# A minibinder on the edge of a Lactuca beta-propeller

The surface this minibinder covers is built around a strand near the start of the target sequence, whose backbone is available for pairing with a binder strand. Aromatic and aliphatic side chains flank it, and charged loops form the rim. The target is an F-box protein At3g26010-like beta-propeller domain-containing protein from Lactuca, and the sequence may cover just one domain.

Target sequence: MDCPRYKVVCIRYIKRDEDRLQIQIYSSETGKWKISEQFFSAPYHTDFREGVYLHHAIHWVPSNGNPCYFKLDTEELKFLPSVVGVNGPIYFGESRGHLHLVSRKWADRGERHLQLNVYEMLNDYSGWFLKYRVELDELLNAYPQMIQTIKVIGRDQDPSIPQLYNYSVLDVVRGEEDDETFMAIFIPGKIIKYSMRKTSHIVTSL

Starting binder, 76 residues: LKKSKLKAKREGNKIIVSGDRDVFKEMSEDDDNVDLNIFLFLPYKLGDKTVVQSQIVKKRAGKPGPAEAIFTLPKQ

Co-folded model of the target and the binder:
Amino acid sequence: MDCPRYKVVCIRYIKRDEDRLQIQIYSSETGKWKISEQFFSAPYHTDFREGVYLHHAIHWVPSNGNPCYFKLDTEELKFLPSVVGVNGPIYFGESRGHLHLVSRKWADRGERHLQLNVYEMLNDYSGWFLKYRVELDELLNAYPQMIQTIKVIGRDQDPSIPQLYNYSVLDVVRGEEDDETFMAIFIPGKIIKYSMRKTSHIVTSL
Amino acid sequence: LKKSKLKAKREGNKIIVSGDRDVFKEMSEDDDNVDLNIFLFLPYKLGDKTVVQSQIVKKRAGKPGPAEAIFTLPKQ
């Protein structure tokens, strides 16, 4: 039999006005659905986003809820620590057995500056640590297509509005060493392999 | 345990996850939209990563028909 085995995990709210989630699991091996007996909490309308598989579990970093994971073997949902001051990361993924988050460090003013923070989850799931600070100002200079122009008819540009850039983080790919680790960045017309060299990591800690 | 009102089946290279209209009545009594977050886990890798596909099935009050997510399996 050449058909792959699969599972379906469905997450839904039980009732309106309650922050309780129900999880239902289908297994192709049994042909049956199971409803988890555990109740789970998340703010109503939480966007779970895409799941990331690692260690027999699906992991999520929702836009407005706590990070969590669902173990496929035990059928248990557990919560992870959040990163202080990070809501809605711009990338969540796995590479070489490690979970990574990427967030933009927002600027105090509308200055032209792009810094990304790369966090990694500790192996015991006890917390996230800042692994790299990635300063992308050289990309902004080299690729002006990353800079959005916002036209405000009849008004000066409000300096409190954050500068928007045309980019996305496609992947964080872990190498055996830091000089083999890179971030794949999409910009209009190009995909850039941005290396995680020591100098981009060291500069700001002191 | 309550019986699930969801269905899953495989048809060729597709996996279809669905719920009939009654699965949403409990959540949309006040005409709110109902979202099901559906995650398909497949035991294969794309590059170095095990594949998880996801969809949000949105059911709006007054819309006809069942809610469905259709996942297309990659050729292996």
């Amino acid at each position: 039999m050449d058909c792959p085995r699969y599972k379906v995990v469905c997450i839904r709210y039980i009732k309106r006005d309650e922050d309780r989630l129900q999880i239902q699991i289908y297994s192709s091996e049994t042909g049956k659905w199971k409803i988890s007996e555990q109740f789970f909490s998340a703010p109503y309308h939480t966007d779970f986003r895409e799941g990331v598989y690692l260690h027999h579990a699906i992991h999520w970093v929702p836009s407005n809820g706590n990070p969590c994971y669902f173990k496929l073997d035990t059928e248990e949902l557990k919560f992870l620590p959040s990163v202080v001051g990070v809501n809605g990361p711009i990338y969540f993924g796995e590479s070489r057995g490690h979970l990574h988050l990427v967030s933009r460090k927002w600027a105090d003013r509308g200055e032209r500056h792009l810094q990304l923070n790369v966090y990694e989850m500790l192996n015991d799931y006890s917390g996230w640590f800042l692994k790299y600070r990635v300063e992308l100002d050289e990309l902004l200079n080299a690729y002006p297509q990353m800079i959005q122009t916002i036209k405000v008819i009849g008004r000066d540009q409000d300096p409190s509005i954050p500068q928007l850039y045309n980019y996305s983080v496609l992947d964080v790919v872990r190498g055996e060493e830091d000089d083999e680790t890179f971030m794949a960045i999409f910009i209009p017309g190009k995909i850039i392999k941005y290396s995680m060299r020591k100098t981009s990591h060291i500069v700001t800690s002191l | 345990l309550k019986k699930s009102k969801l269905k899953a089946k495989r048809e060729g290279n597709k996996i279809i996850v669905s719920g009939d209209r009654d699965v949403f009545k409990e959540m949309s009594e006040d005409d709110d939209n109902v979202d099901l977050n559906i995650f398909l886990f497949l035991p294969y890798k794309l590059g170095d990563k095990t594949v998880v596909q996801s969809q949000i099935v949105k059911k709006r009050a007054g819309k006809p028909g069942p809610a469905e997510a259709i996942f297309t399996l990659p050729k292996q």

Nothing here is measured in a lab: every structure and every outcome is a computed prediction.

In the starting design, the binder's third strand runs alongside the target strand, with binder N37, F39 and F41 making backbone hydrogen bonds to target I11, V9 and K7, respectively. Binder L6, A8 and V17 gather around target W33, while binder T50 and V52, on the fourth strand, rest against target Y53. Each variant is made from the incumbent, the best design so far, and compared with it.

## The paired strand

The predicted binding outcome for F41→V, with the starting design as the point of comparison, is a wash. Binder F41 lies against target Y53 and L72. Valine keeps both contacts and the backbone bond to target K7, and adds target I58. Binder N37 and F39 also pick up contacts, without a net benefit. In this arrangement a smaller hydrophobic side chain seems able to do the ring's job. The incumbent retains F41.

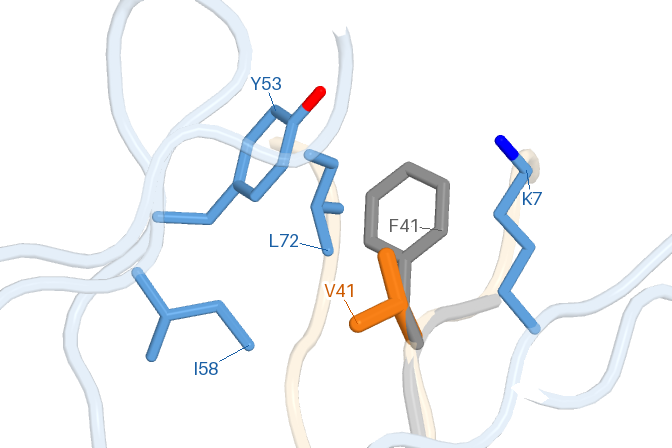
F41→V beside target K7, Y53, I58 and L72, with the old side chain in gray, the new one in orange and target residues in blue. Each close-up shows one of several predicted models, with close polar atoms joined by dashes; the text counts only contacts that most of the models share.

If I38→V goes ahead, the incumbent is predicted to be outperformed as a binder. On the third strand, isoleucine only grazes target V8, V9 and C10, whereas valine, one carbon smaller, rests against target R12.

The strand pairing in this model is also offset by two residues. Binder F39 now pairs with target I11 and binder F41 with target V9, while binder P43 reaches the patch of target Y53, I58 and L72. The gain may therefore owe more to this new register than to valine's own contact. V38 is carried forward.

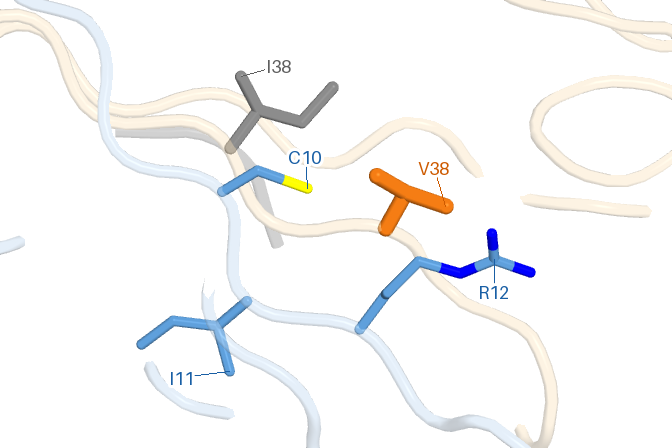
I38→V near target C10, I11 and R12, with the old binder superimposed on the new pose.

## Beside the target's N-terminal loop

For R10→M, the predicted call is reduced binding. Binder R10, on the first strand, lies against target C3 and P4, and methionine keeps only the P4 contact. Farther away, binder F39 loses target D47, binder F41 loses target I11, and binder V38 trades target R12 for C10. The cost may lie partly in this disturbed packing along the paired strand. The change is dropped.

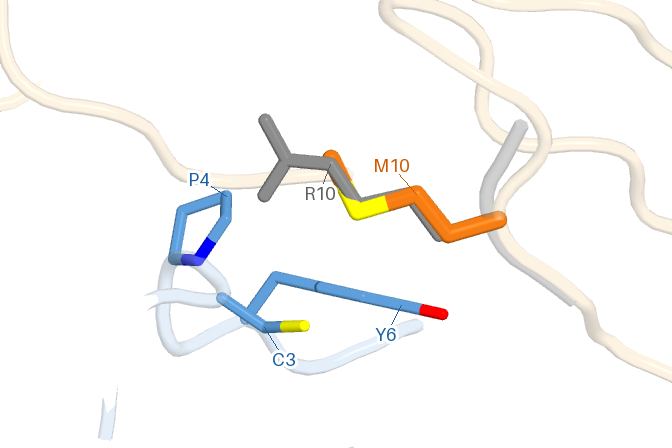
R10→M with target C3, P4 and Y6.

R10→Q makes no appreciable difference to predicted complex formation. Glutamine gives up target C3 and P4 and settles against target Y6. Neither the positive charge nor the C3 contact therefore looks essential. Since glutamine is tolerated and methionine is not, one inference is that this position prefers a polar side chain. The incumbent keeps R10.

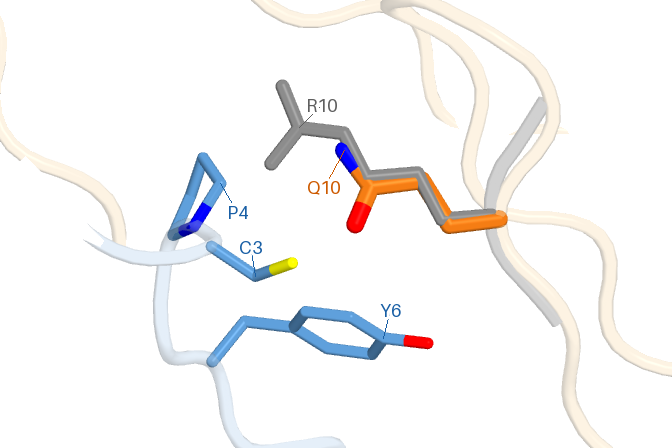
R10→Q with target C3, P4 and Y6.

## The strands around target Y53

Provided V52→Y is present, the binder's hold on the target is expected to loosen greatly. Binder V52, on the fourth strand, fits against target G51, Y53 and I58. Tyrosine still touches Y53 and makes a hydrogen bond to the G51 backbone, but no longer packs against G51 or I58.

The pose shifts. Binder S54 and I56 gain contacts with target R49, while binder F39, F41 and P43 each lose some packing. The likely reading is that the ring is too bulky for a space that suits valine, and new hydrogen bonds do not repay the disruption. Valine stays.

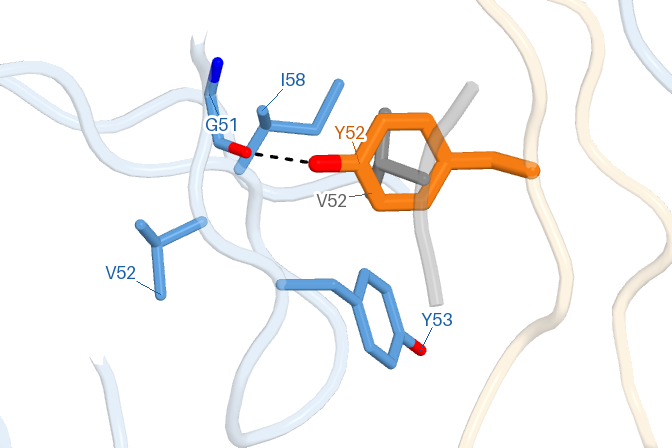
Binder V52→Y with the target's G51, V52, Y53 and I58.

Taken on its own, F41→L appears binding-neutral in the prediction. In the incumbent, binder F41 pairs with target V9 and sits among target V9, I11, G51 and W60. Leucine instead pairs with target K7 and touches target K7, Y53, I58 and L72. Binder N37 replaces F39 as the backbone partner of target I11, so the strand has returned to its starting register. Leucine finds a hydrophobic seat there, which may offset what is lost. The incumbent is unchanged.

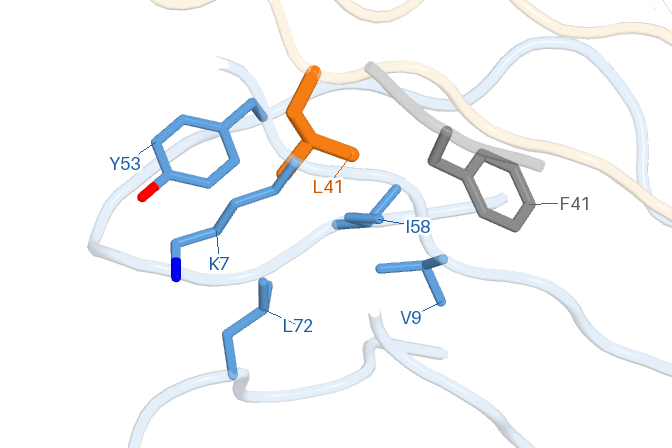
F41→L with target K7, V9, Y53, I58 and L72, the old binder overlaid on the new pose.

Measured against the incumbent only in the model, the binding outcome for L40→I is a loss. Binder L40, on the third strand, touches target C10, whereas isoleucine meets target Y6 in a shifted pose. Binder F39 loses its backbone bond to target I11 and its contact with target D47. Binder V38 leaves target R12, although binder M27 reaches it. The two side chains are the same size, so branching next to the backbone may be what fits poorly. L40 is retained.

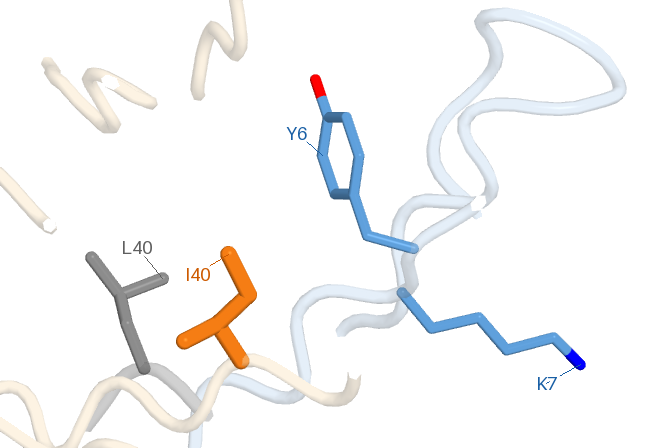
L40→I with target Y6 and K7, the old binder overlaid on the new pose.

If F41→S is made, the incumbent is predicted to remain the better binder. As with leucine, the strand slips to its starting register and binder position 41 pairs with target K7. Serine, however, offers no packing in place of the ring's contacts with target V9, I11, G51 and W60. Valine and leucine are each tolerated in the design they are tried in, which suggests that this position needs a hydrophobic side chain as well as backbone pairing. F41 stays.

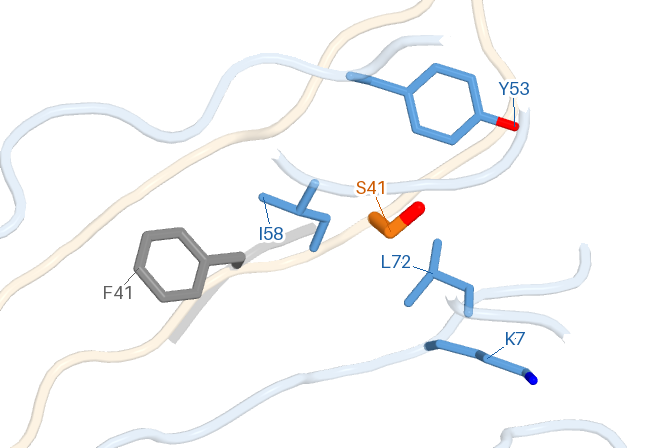
F41→S with target K7, Y53, I58 and L72, the old binder overlaid on the new pose.

For P43→I, the predicted call is enhanced binding. Binder P43 lies against target Y53, I58 and L72, but proline has no backbone NH to donate to a neighbouring strand. Isoleucine forms a backbone hydrogen bond with target K7 and packs against target K7, V9, Y53 and I58.

Binder F39 also gains target Y13, and binder F41 gains target F48 and I58 while leaving G51. A hydrogen bond from binder S54 to target E50 is lost. Longer strand pairing and fuller hydrophobic packing plausibly both contribute. I43 joins V38 in the incumbent.

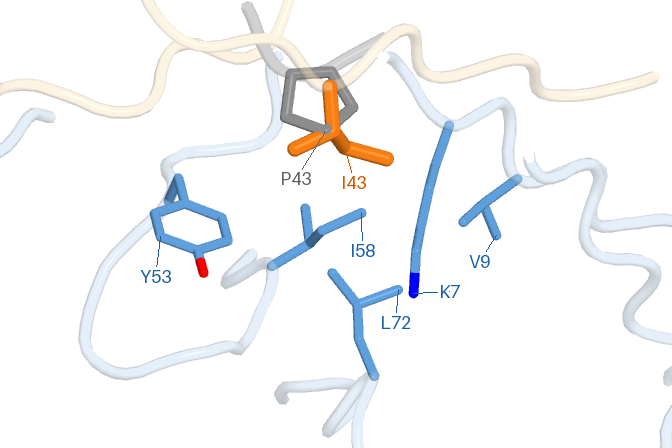
P43→I with target K7, V9, Y53, I58 and L72.

## Around the charged rim

E29→G has little consequence for predicted complex formation. This binder loop position makes no lasting contact with the target as either glutamate or glycine, so removing the side chain takes nothing evident from the interface. The incumbent keeps E29.

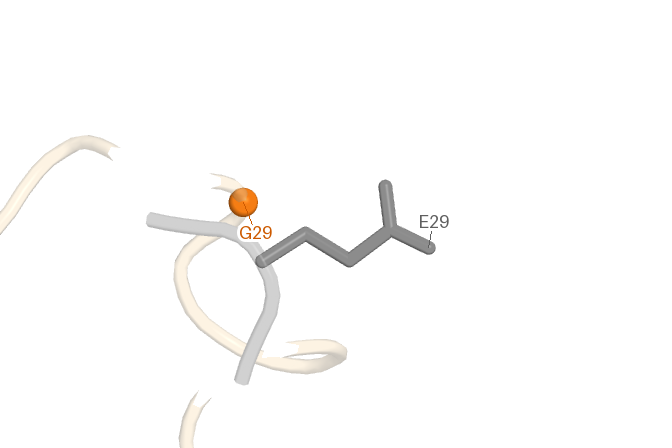
E29→G, with no target residue near enough to be drawn.

With I56→V present, the binder's grip is expected to hold. Both isoleucine and valine at this fourth-strand position lean on target R49. The extra carbon of isoleucine seems unnecessary for that contact, but removing it brings no benefit, and I56 remains.

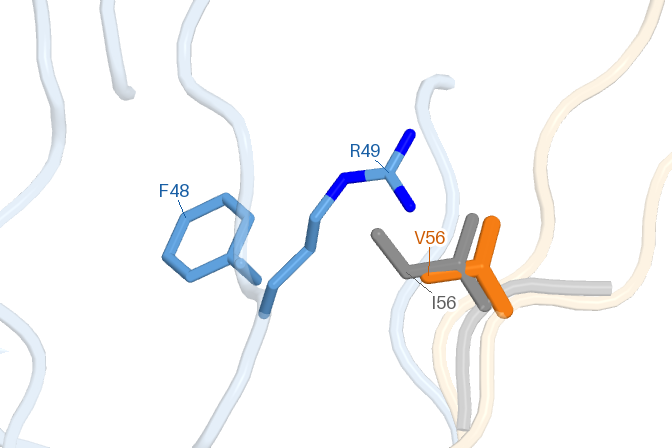
I56→V with target F48 and R49.

Taken on its own, V38→E appears to disfavor binding in the model. In the present incumbent, binder V38 only brushes target C10, I11 and R12. Glutamate packs against C10 and R12 and forms a salt bridge with that arginine, as does binder D20. Meanwhile, binder F39 loses target Y13 and binder S54 loses target E50.

The added contacts do not explain the loss. Possibly the cost of stripping water from a carboxylate, or glutamate's weaker preference for strands, outweighs the charge pairing. V38 is kept.

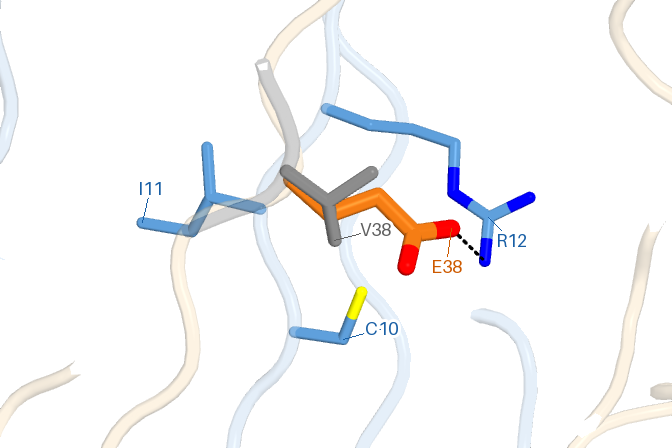
V38→E with target C10, I11 and R12.

## The outskirts of the interface

Compared with the incumbent, the predicted binding outcome for L46→K is a wash. Binder position 46 lies farther along the third strand, past the paired stretch, and neither leucine nor lysine engages the target steadily. The added charge apparently finds no partner, and the change is not kept.

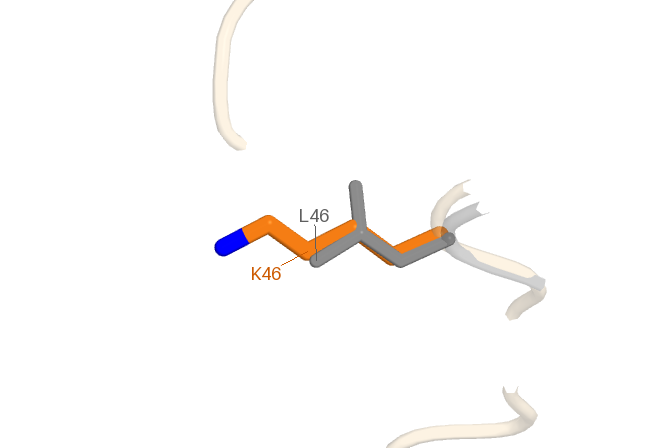
L46→K, with no target residue near enough to be drawn.

If K3→E goes ahead, the incumbent is predicted to be matched as a binder. In the binder's N-terminal loop, lysine and glutamate alike only skim target I35. Binder I43 picks up target L72, to no evident effect. Tolerance of a full reversal suggests that charge matters little here. K3 stays.

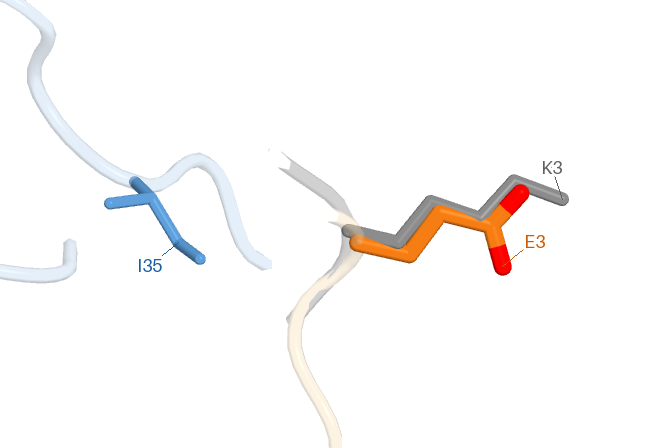
K3→E with target I35.

For D20→L, the predicted call is stronger binding. Binder position 20, in the first helix, has no persistent target contact before or after, so direct packing does not explain the gain. Elsewhere, binder E29 comes against target K15 and binder D31 forms a salt bridge with target R16, while binder F39 loses target Y13. Leucine may alter how the helix and its following loop sit, bringing acidic side chains toward the basic rim. L20 is carried forward.

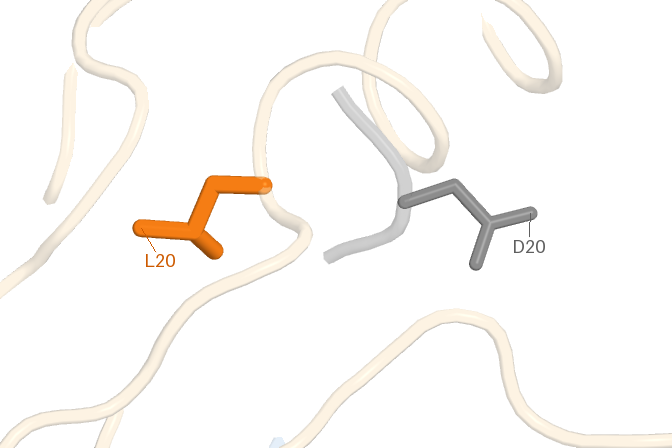
D20→L, with the old binder overlaid on the new pose and no target residue near enough to be drawn.

## The interface as a whole

The best design overall carries D20→L/I38→V/P43→I. It is predicted to bind far better than the starting design, and its interface is modelled with confidence.

Final binder: LKKSKLKAKREGNKIIVSGLRDVFKEMSEDDDNVDLNVFLFLIYKLGDKTVVQSQIVKKRAGKPGPAEAIFTLPKQ

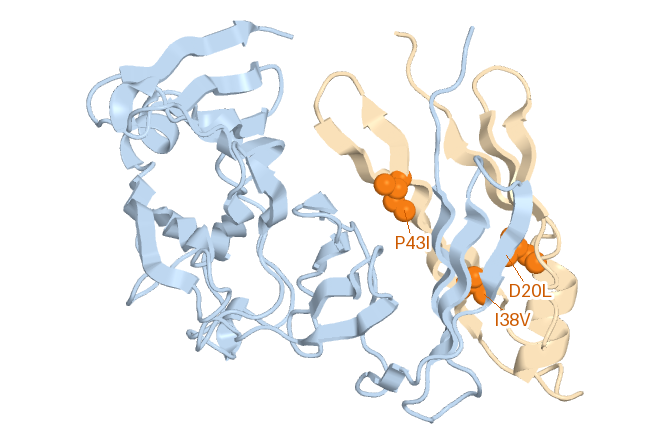
The whole final complex, with the target in pale blue, the binder in pale orange and the side chains of D20→L/I38→V/P43→I as orange spheres.

The predictions favor a binder strand that pairs with target I11, V9 and K7 through binder positions 39, 41 and 43. Hydrophobic side chains there cover target V9, I11, F48, Y53, I58 and W60: phenylalanine at 39, phenylalanine or leucine at 41 (leucine with a change of register), and isoleucine, with its free backbone NH, at 43. They also favor compact valines at binder 38 and 52, leucine at 40, a polar residue at 10 and, apparently indirectly, leucine over aspartate at 20.

In the final model, binder L6, A8 and V17 cover target W33, and binder E26, E29 and D31 pair with target R12, K15 and R16, although no variant isolates the value of these contacts. Binder positions 3, 46 and 56 tolerate the changes tried.

The predictions disfavor, most strongly, a bulky ring at binder 52. They also argue against serine at binder 41, isoleucine at 40, methionine at 10 and glutamate at 38, even with a target arginine within its reach.